Antibody variants against a Chloroflexota response regulator

The target is a response regulator from Chloroflexota, a bacterial phylum.

Target sequence: MADAIMIVDDDRDFRTTLHEISQDEGWGVVSTEDGYQAIQLASMSPFDLVFMDIRMPGIDGVETFLKIKETLPECMVVMMTGHADQSLIKKALREGAITCLRKPVSIEQVLEIASKALPQR

Starting antibody, heavy chain (HC) and light chain (LC), each numbered sequentially as shown: VH: QVQLVESGGGLVKPGGSLRLSCAASGFLIVFHDFTWIRQAPGQGLEWVSYISTDGGTIYYADSVKGRFTISRDNAKNSLFLQMNSLRVEDTAVYYCARGIYQGTLDVWGQGTTVTVSS VL: DIQMTQSPSSLSASVGDRVTITCRASQSIEDDLNWYQQKPGKAPKLLIYAADYLASGVPSRFSGSGSGTDFTLTISSLQPEDFATYYCQQDEDPEHVTFGQGTRLEIK

Structure prediction before any mutation:
Amino acid sequence: MADAIMIVDDDRDFRTTLHEISQDEGWGVVSTEDGYQAIQLASMSPFDLVFMDIRMPGIDGVETFLKIKETLPECMVVMMTGHADQSLIKKALREGAITCLRKPVSIEQVLEIASKALPQR
Amino acid sequence: QVQLVESGGGLVKPGGSLRLSCAASGFLIVFHDFTWIRQAPGQGLEWVSYISTDGGTIYYADSVKGRFTISRDNAKNSLFLQMNSLRVEDTAVYYCARGIYQGTLDVWGQGTTVTVSS
Amino acid sequence: DIQMTQSPSSLSASVGDRVTITCRASQSIEDDLNWYQQKPGKAPKLLIYAADYLASGVPSRFSGSGSGTDFTLTISSLQPEDFATYYCQQDEDPEHVTFGQGTRLEIK
């Protein structure tokens, strides 16, 4: 897998579906529901693109992003936001997240972003 | 350098059509939503149209509904505004602006002038 | 539509003055308010978003405050380059985003 995508989201069906479709497109995809695990994965493997749930149990997506950025400063991070996340959205944008997408984020949207943002094969 | 450049403005008679383009450089539009804003001579800013990152959500100002069509081409890294049935009151500088969250517009082009005159 | 009303419509001030511009929304917009600066012949530039967050590269003399319906842009020590027209803009309603009518700031 020449490209690596990480998906950090607590919706199992979303993760599973995106994982299967992304493998069919030929991308290396890793998924997790846990921000601490996401940090660990980022320390062990290079990722080019991360889709990150901004609100998670324990460590939030912004803190997770900052830790991943220490290891992968070139990694592109897109936050996925829900209702009433405005303080985290503001912090994410200030800290250099590419953008925040309002949930629900469709599988088609994720795939189009990946196809345009990752190097062509 | 992050930049938006509008083009396609000009002089057109009432009832005519123009197609505005907005070319992005220094970033990929696939990550962002976009908004067209216009400013008539000596007047304030007027929101015209919005398009979401995936193009699935589109809004228009009441003054342009049914006459204007916003679109995006992520492969060409460009946005468009098709303007039909133009009226004298559509005379303005038209700006393309990048959104970072809904209607927060952090990058603006320098604008392209549309003049609708008999 | 959510109406945005700015006050004053114009003002003159001296270099070094503290300047306050207000914006009122016709209904609550929480903190979904942005401020823009437009110099003559130029495109608008984002100054403040989400009521009180300073945009990248904006001098710290600019600040925003307020929530709900009443918002304020403050320039703590006016500089010659701050001559411009200032607009507030709500983005609570993405279907009908609206701008205030503008406040023209002249520097003596």

Every structure and every binding outcome described here was computed, and none was measured in a laboratory.

The first variant was built on the starting design, which served as the first template, and combined HC L28Q with LC A50S + Y53H. In the template, HC L28 in CDR-H1 lay against target A117, while LC A50 and Y53 in CDR-L2 covered target K90, with Y53 also reaching R94. The variant is predicted to bind worse, so the template stayed as it was. The model gave no reliable placement for the new side chains. One likely factor is that Q28 put a polar group where a greasy one had met an alanine.

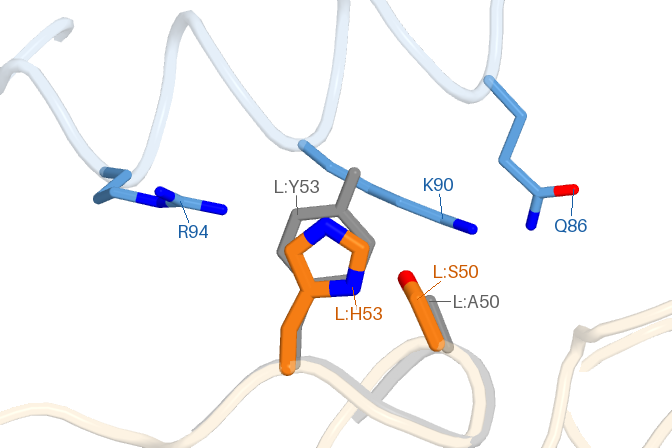
LC A50S and Y53H near target Q86, K90 and R94, with old side chains in gray, new ones in orange and target residues in blue; the variant is laid onto the earlier design's pose. These views use one predicted model apiece and draw its polar contacts as dashes; the description keeps to bonds found in a majority of the models.

The next variant carried HC V30N + H32V + T53Y. V30 (CDR-H1) touched target E112, I113 and K116, and H32 (CDR-H1) made only slight contact with I98 and T99. T53 (CDR-H2) lay against L101 and hydrogen-bonded to Q109. By the model, this variant is less likely to bind, and the template was kept. Its new contacts could not be read with confidence. N30 may have cost hydrophobic contact with I113, though the three mutations cannot be separated.

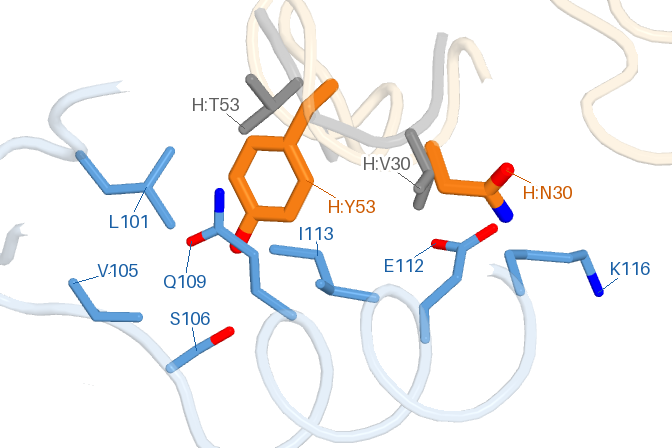
HC V30N and T53Y near target L101, Q109, E112, I113 and K116, with the variant laid onto the earlier design's pose.

HC F31R + H32I came together with LC D32S + A50Y in the following variant. F31, in CDR-H1, sat among target M76, V78, I98, I113 and A117, a largely hydrophobic patch. H32 grazed I98 and T99, LC D32 (CDR-L1) hydrogen-bonded to Q86, and LC A50 touched K90. The variant underperformed the template in silico and was not carried forward. The modelled interface was too uncertain to show what replaced those contacts, but a charged arginine is probably a poor match for that patch.

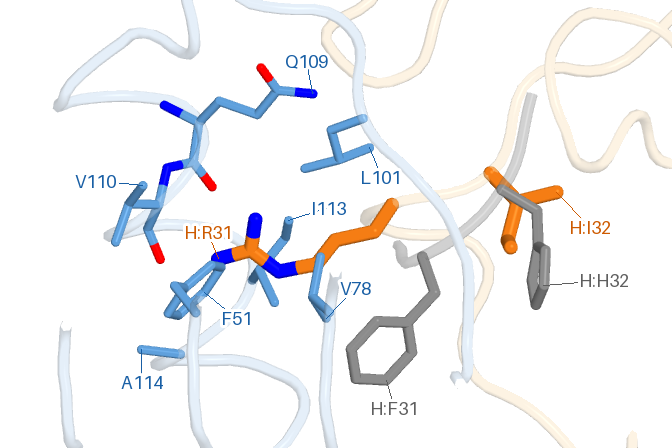
HC F31R and H32I near target V78, L101, Q109 and I113, with the variant laid onto the earlier design's pose.

HC L28N + V30N was then joined with LC Y53P. The old residues touched A117 (L28), E112, I113 and K116 (V30), and K90 and R94 (LC Y53). Predicted binding was weaker, leaving the template unchanged, and no dependable new contacts emerged. Two polar asparagines in place of hydrophobic side chains, and a proline in place of an aromatic ring, could each have contributed.

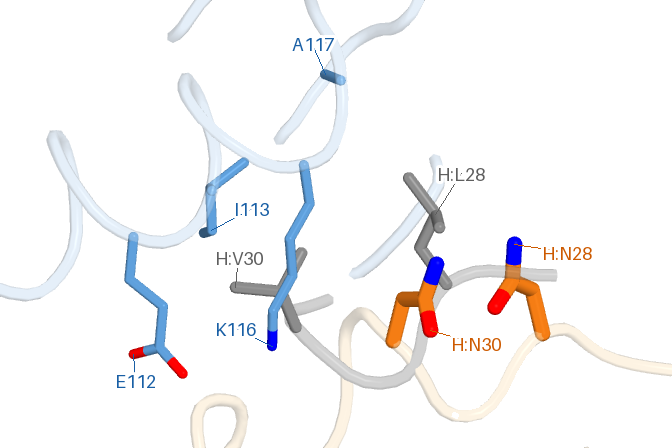
HC L28N and V30N near target E112, I113, K116 and A117.

Another variant combined HC L28F + F31M with LC Y53D. It altered the contact with A117, the hydrophobic patch around F31, and the tyrosine over K90 and R94. The mutations are predicted to destabilize the complex, and the template stood. The new arrangement was not resolved with confidence. M31 is hydrophobic but not aromatic, which may matter; D53 brought a charge opposite to that of K90 and R94, yet this did not rescue the variant.

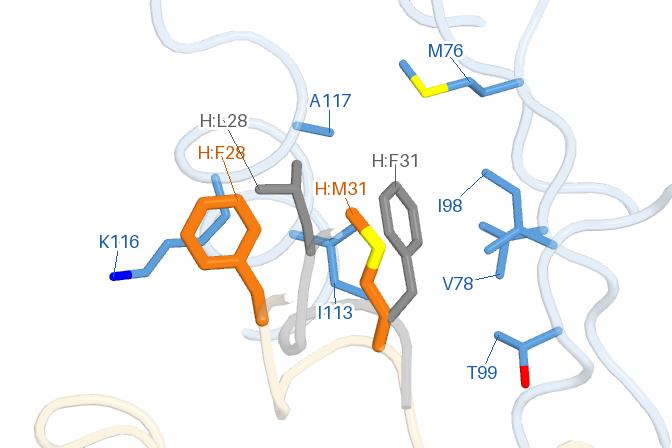
HC L28F and F31M near target M76, V78, I98, I113 and A117.

HC V30I + F31W was paired with LC D31P. V30 touched E112, I113 and K116, F31 filled its hydrophobic patch, and LC D31 in CDR-L1 formed a salt bridge with K90. This variant is predicted to bind worse than the template, which was retained. No trustworthy contacts were modelled. Proline cannot form that salt bridge, and tryptophan may be too large for the space F31 occupied.

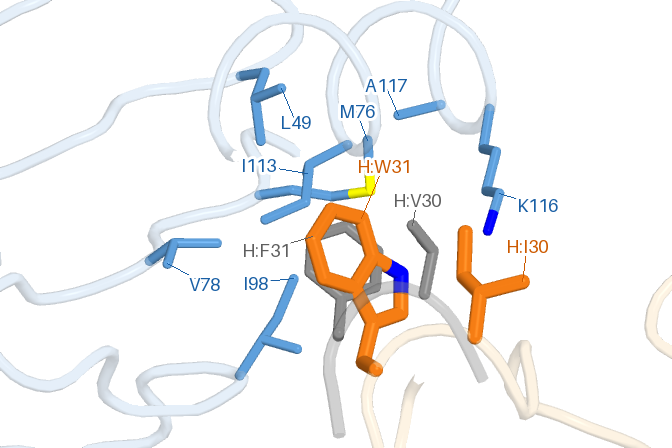
HC V30I and F31W near target M76, V78, I98, I113 and A117.

HC T53S + I100K and LC Y53F made up the next variant. HC T53 touched L101 and hydrogen-bonded to Q109, HC I100 in CDR-H3 made a hydrogen bond to T99 through its backbone, and LC Y53 lay over K90 and R94. In silico, it underperformed, and the template did not change. The new contacts remained unclear. K100 replaced a hydrophobic side chain with a positive charge, a plausible but unisolated cause.

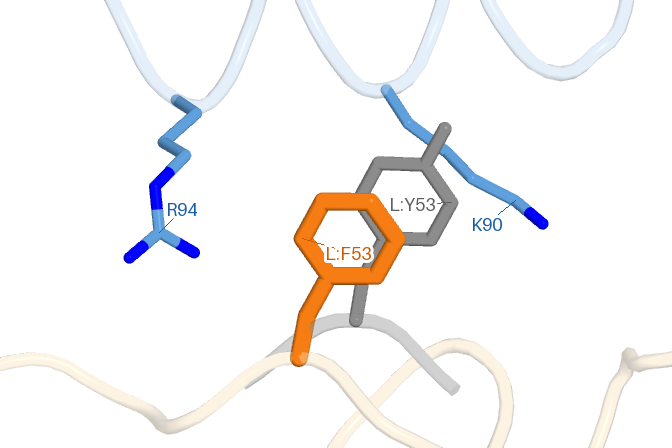
LC Y53F near target K90 and R94.

HC Y101F was tested alone. Y101, in CDR-H3, touched target I89. Losing its hydroxyl left the variant less likely to bind, by the model, and the template kept Y101. The listed contacts do not explain this, because Y101 showed only packing against I89 and the variant's own contacts were not reliably placed.

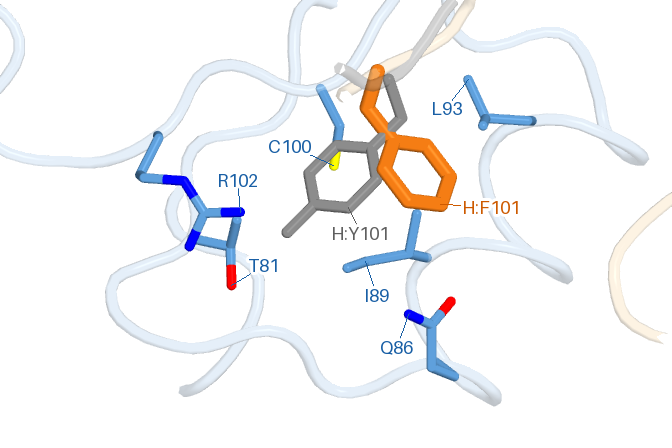
HC Y101F near target T81, I89, L93, C100 and R102.

HC L28I + F31P was combined with LC D31Y. The original side chains contacted A117 (L28), the M76, V78, I98, I113 and A117 patch (F31), and K90 through a salt bridge (LC D31). Predicted binding was weaker, and none of the three mutations was adopted. The model did not settle on a clear interface. Proline offers far less hydrophobic surface than phenylalanine, and tyrosine lacks the negative charge that had paired with K90.

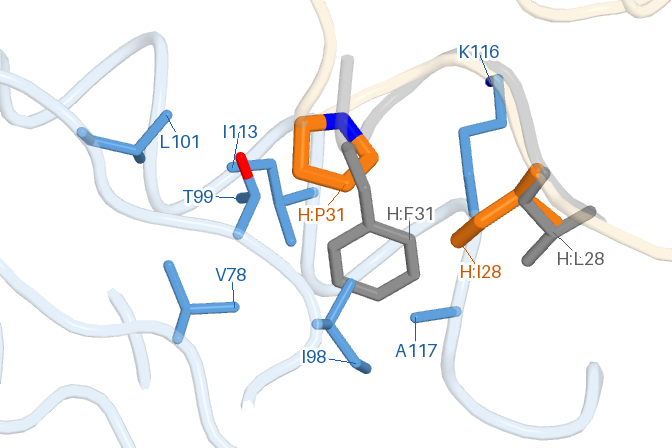
HC L28I and F31P near target V78, I98, I113 and A117, with the variant laid onto the earlier design's pose.

HC T53L + Y101H and LC Y53R followed. HC T53 contacted L101 and Q109, HC Y101 contacted I89, and LC Y53 covered K90 and R94. The set is predicted to destabilize the complex, so the template remained. New contacts could not be assigned. R53 probably faced repulsion from two target residues of like charge, while L53 could no longer offer Q109 a side-chain hydrogen bond.

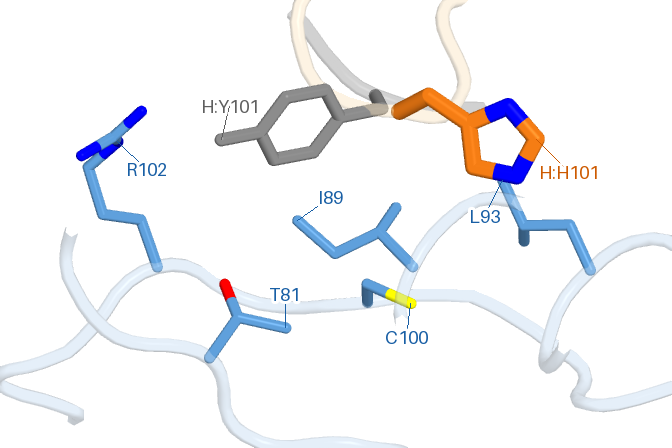
HC Y101H near target T81, I89, L93, C100 and R102, with the variant laid onto the earlier design's pose.

HC F31L was a single mutation at the residue set among M76, V78, I98, I113 and A117. The variant is predicted to bind worse, and F31 stayed in the template. Its pose was too uncertain for a contact comparison. Because leucine is also hydrophobic, greasiness alone appears insufficient here; the lost aromatic ring is the likely difference.

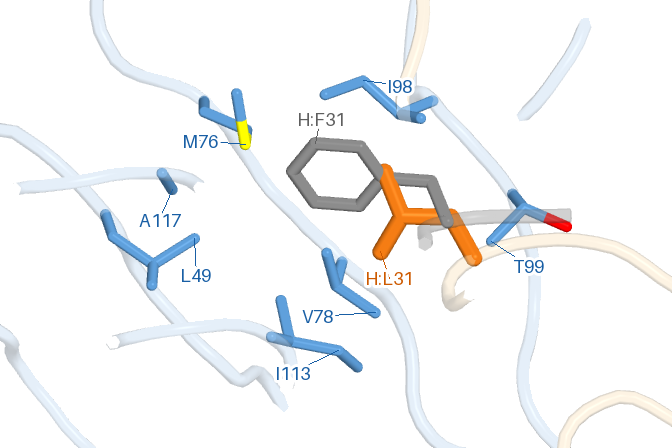
HC F31L near target M76, V78, I98, I113 and A117.

LC Y49W was also made alone. Y49 is a framework residue just before CDR-L2, and it lay against target K90. This variant outperformed the template in silico by a wide margin and became the new template. W49 still contacted K90, while HC F31 gained contact with T99 and HC Y101 with K90. Tryptophan's larger aromatic surface probably covers the lysine better.

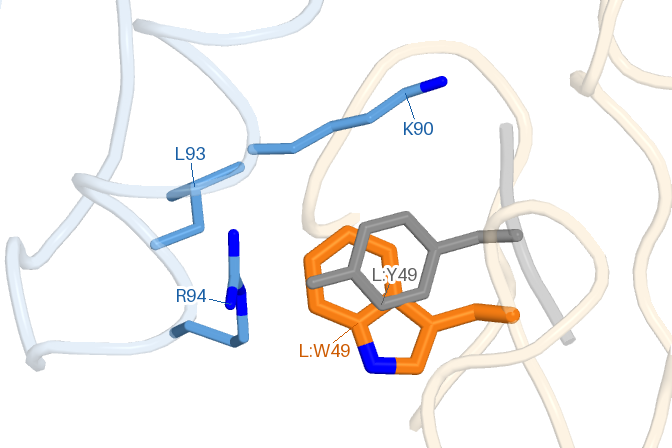
LC Y49W near target K90, L93 and R94.

On this new template, HC H32F was tried by itself. H32 made only a marginal contact with I98. The variant is about as likely to bind as the template, by the model, and was not carried forward. F32 lay against T99, and HC T53 regained a hydrogen bond to Q109, but these contacts brought no clear predicted gain.

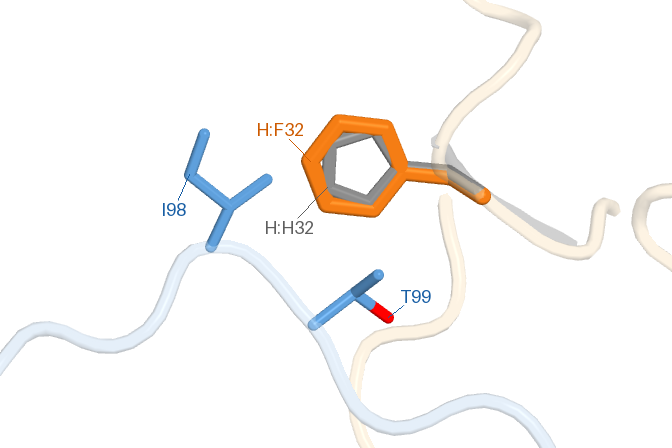
HC H32F near target I98 and T99.

HC Y101F + Q102E was next combined with LC L54P. Y101 now contacted I89, K90 and L93, HC Q102 (CDR-H3) hydrogen-bonded to Q86, and LC L54 (CDR-L2) had no steady contact with the target. Predicted binding was stronger, and all three mutations entered the template. F101 met I89, L93 and C100, HC E102 formed a salt bridge with target R102, and P54 came only marginally near R94. HC I100 also gained contact with L93. The new charge pairing is a likely contributor, but the mutations were not separated.

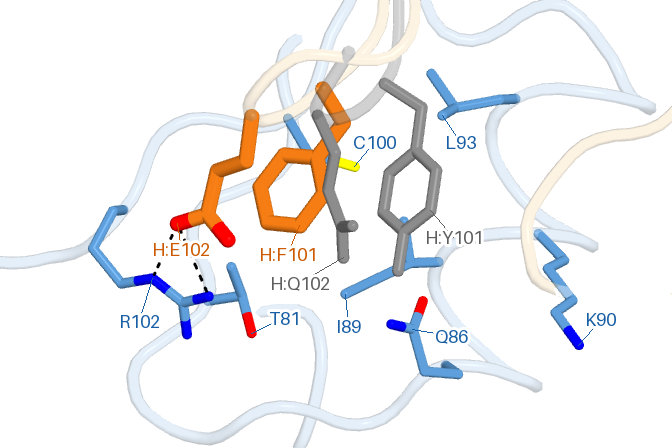
HC Y101F and Q102E near target Q86, I89, K90, L93, C100 and R102.

HC F101Y was then joined with LC W49Y + Y53F. F101 touched I89, L93 and C100, W49 touched K90 and L93, and LC Y53 touched K90 and R94. The variant is predicted to bind much worse, and the template kept F101, W49 and Y53. Y101 contacted T81, I89 and C100, F53 kept both of its contacts, and Y49 retained only faint ones with K90 and L93. Losing tryptophan's larger surface probably hurt, in line with the earlier single mutation, though F101Y may have added to the loss.

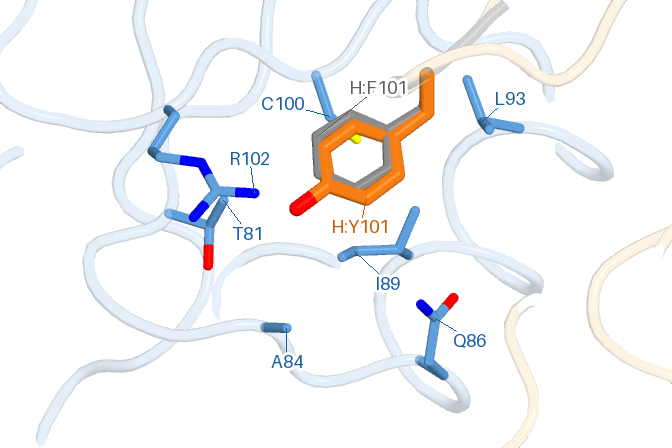
HC F101Y near target T81, I89, L93, C100 and R102.

HC H32F + T53S and LC D31E + P94L formed a four-mutation variant. H32 grazed I98, T53 lay against L101, LC D31 paired with K90, and LC P94 (CDR-L3) made no steady contact. It is predicted to bind better, and all four mutations joined the template. F32 covered I98 and T99, and S53 hydrogen-bonded to Q109. E31 made only light contact with Q86 and K90, L94 still made no steady contact, and HC L28 lost its contact with K116. F32's added aromatic surface may help, but no single mutation can be credited.

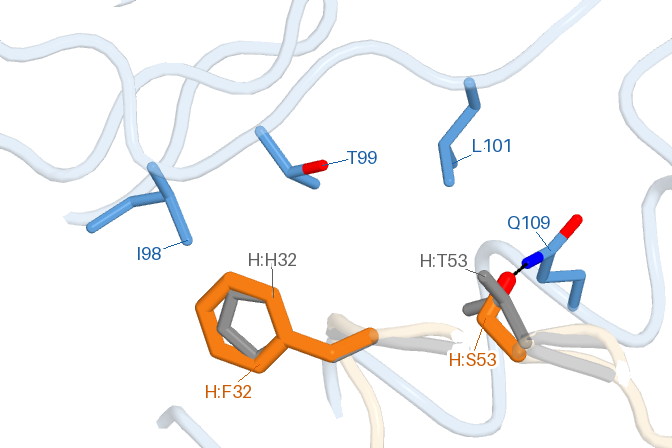
HC H32F and T53S near target I98, T99, L101 and Q109.

HC I100L was combined with LC D32Y + Y53F. I100 touched L93 and hydrogen-bonded to T99 through its backbone, LC D32 hydrogen-bonded to Q86, and LC Y53 touched K90. Predicted binding was essentially unchanged, and the template was kept. L100 preserved both contacts, Y32 lay against Q86 instead of bonding to it, F53 reached K90 and R94, and HC L28 touched K116 again. Leucine's similar size and hydrophobicity fit the lack of change at position 100.

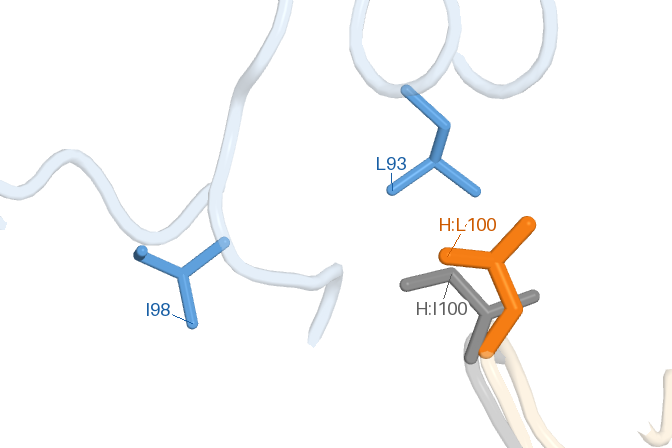
HC I100L near target L93 and I98.

The overall best design was therefore the last template, with HC H32F + T53S + Y101F + Q102E and LC D31E + Y49W + L54P + P94L. It is predicted to bind far better than the starting design.

Final design, HC and LC: VH: QVQLVESGGGLVKPGGSLRLSCAASGFLIVFFDFTWIRQAPGQGLEWVSYISSDGGTIYYADSVKGRFTISRDNAKNSLFLQMNSLRVEDTAVYYCARGIFEGTLDVWGQGTTVTVSS VL: DIQMTQSPSSLSASVGDRVTITCRASQSIEEDLNWYQQKPGKAPKLLIWAADYPASGVPSRFSGSGSGTDFTLTISSLQPEDFATYYCQQDEDLEHVTFGQGTRLEIK

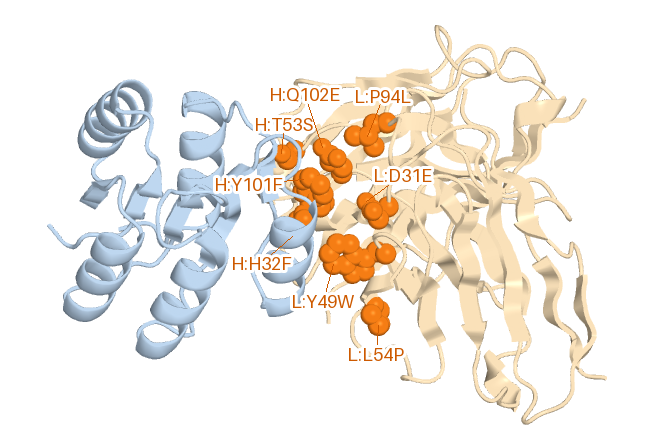
The whole final complex, with the target in pale blue, the binder in pale orange and the side chains that differ from the start as orange spheres.

The predictions favor a binder that meets this target's hydrophobic patch and its positively charged residues with different chemistry. HC F31 anchors the patch formed by V78, I98, I113 and A117. Leucine alone was predicted to be worse there, and variants with arginine, methionine, tryptophan or proline also fell short, so phenylalanine is the safest choice. HC L28 and V30 flank it, and every variant that changed them lost ground, though always alongside other mutations.

The clearest single lesson is LC W49: a broad aromatic side chain over K90 and L93 is strongly favored. Around it, LC A50 and Y53 also touch K90, and D52 forms a salt bridge with it. Positive charge at LC 53 is best avoided, while phenylalanine there gave mixed results in combinations. An acid at LC 31 is a sensible choice, since proline and tyrosine appeared only in weaker variants, but glutamate's own effect is unknown.

In CDR-H3, a hydrophobic residue at HC 100 and an acid at HC 102, facing target R102, are reasonable choices. HC 101 depends on context: phenylalanine was worse in the starting design but part of a better combination once W49 was present. Phenylalanine at HC 32 and a small hydroxyl residue at HC 53, near Q109, suit the final design, although neither has been shown to improve predicted binding alone.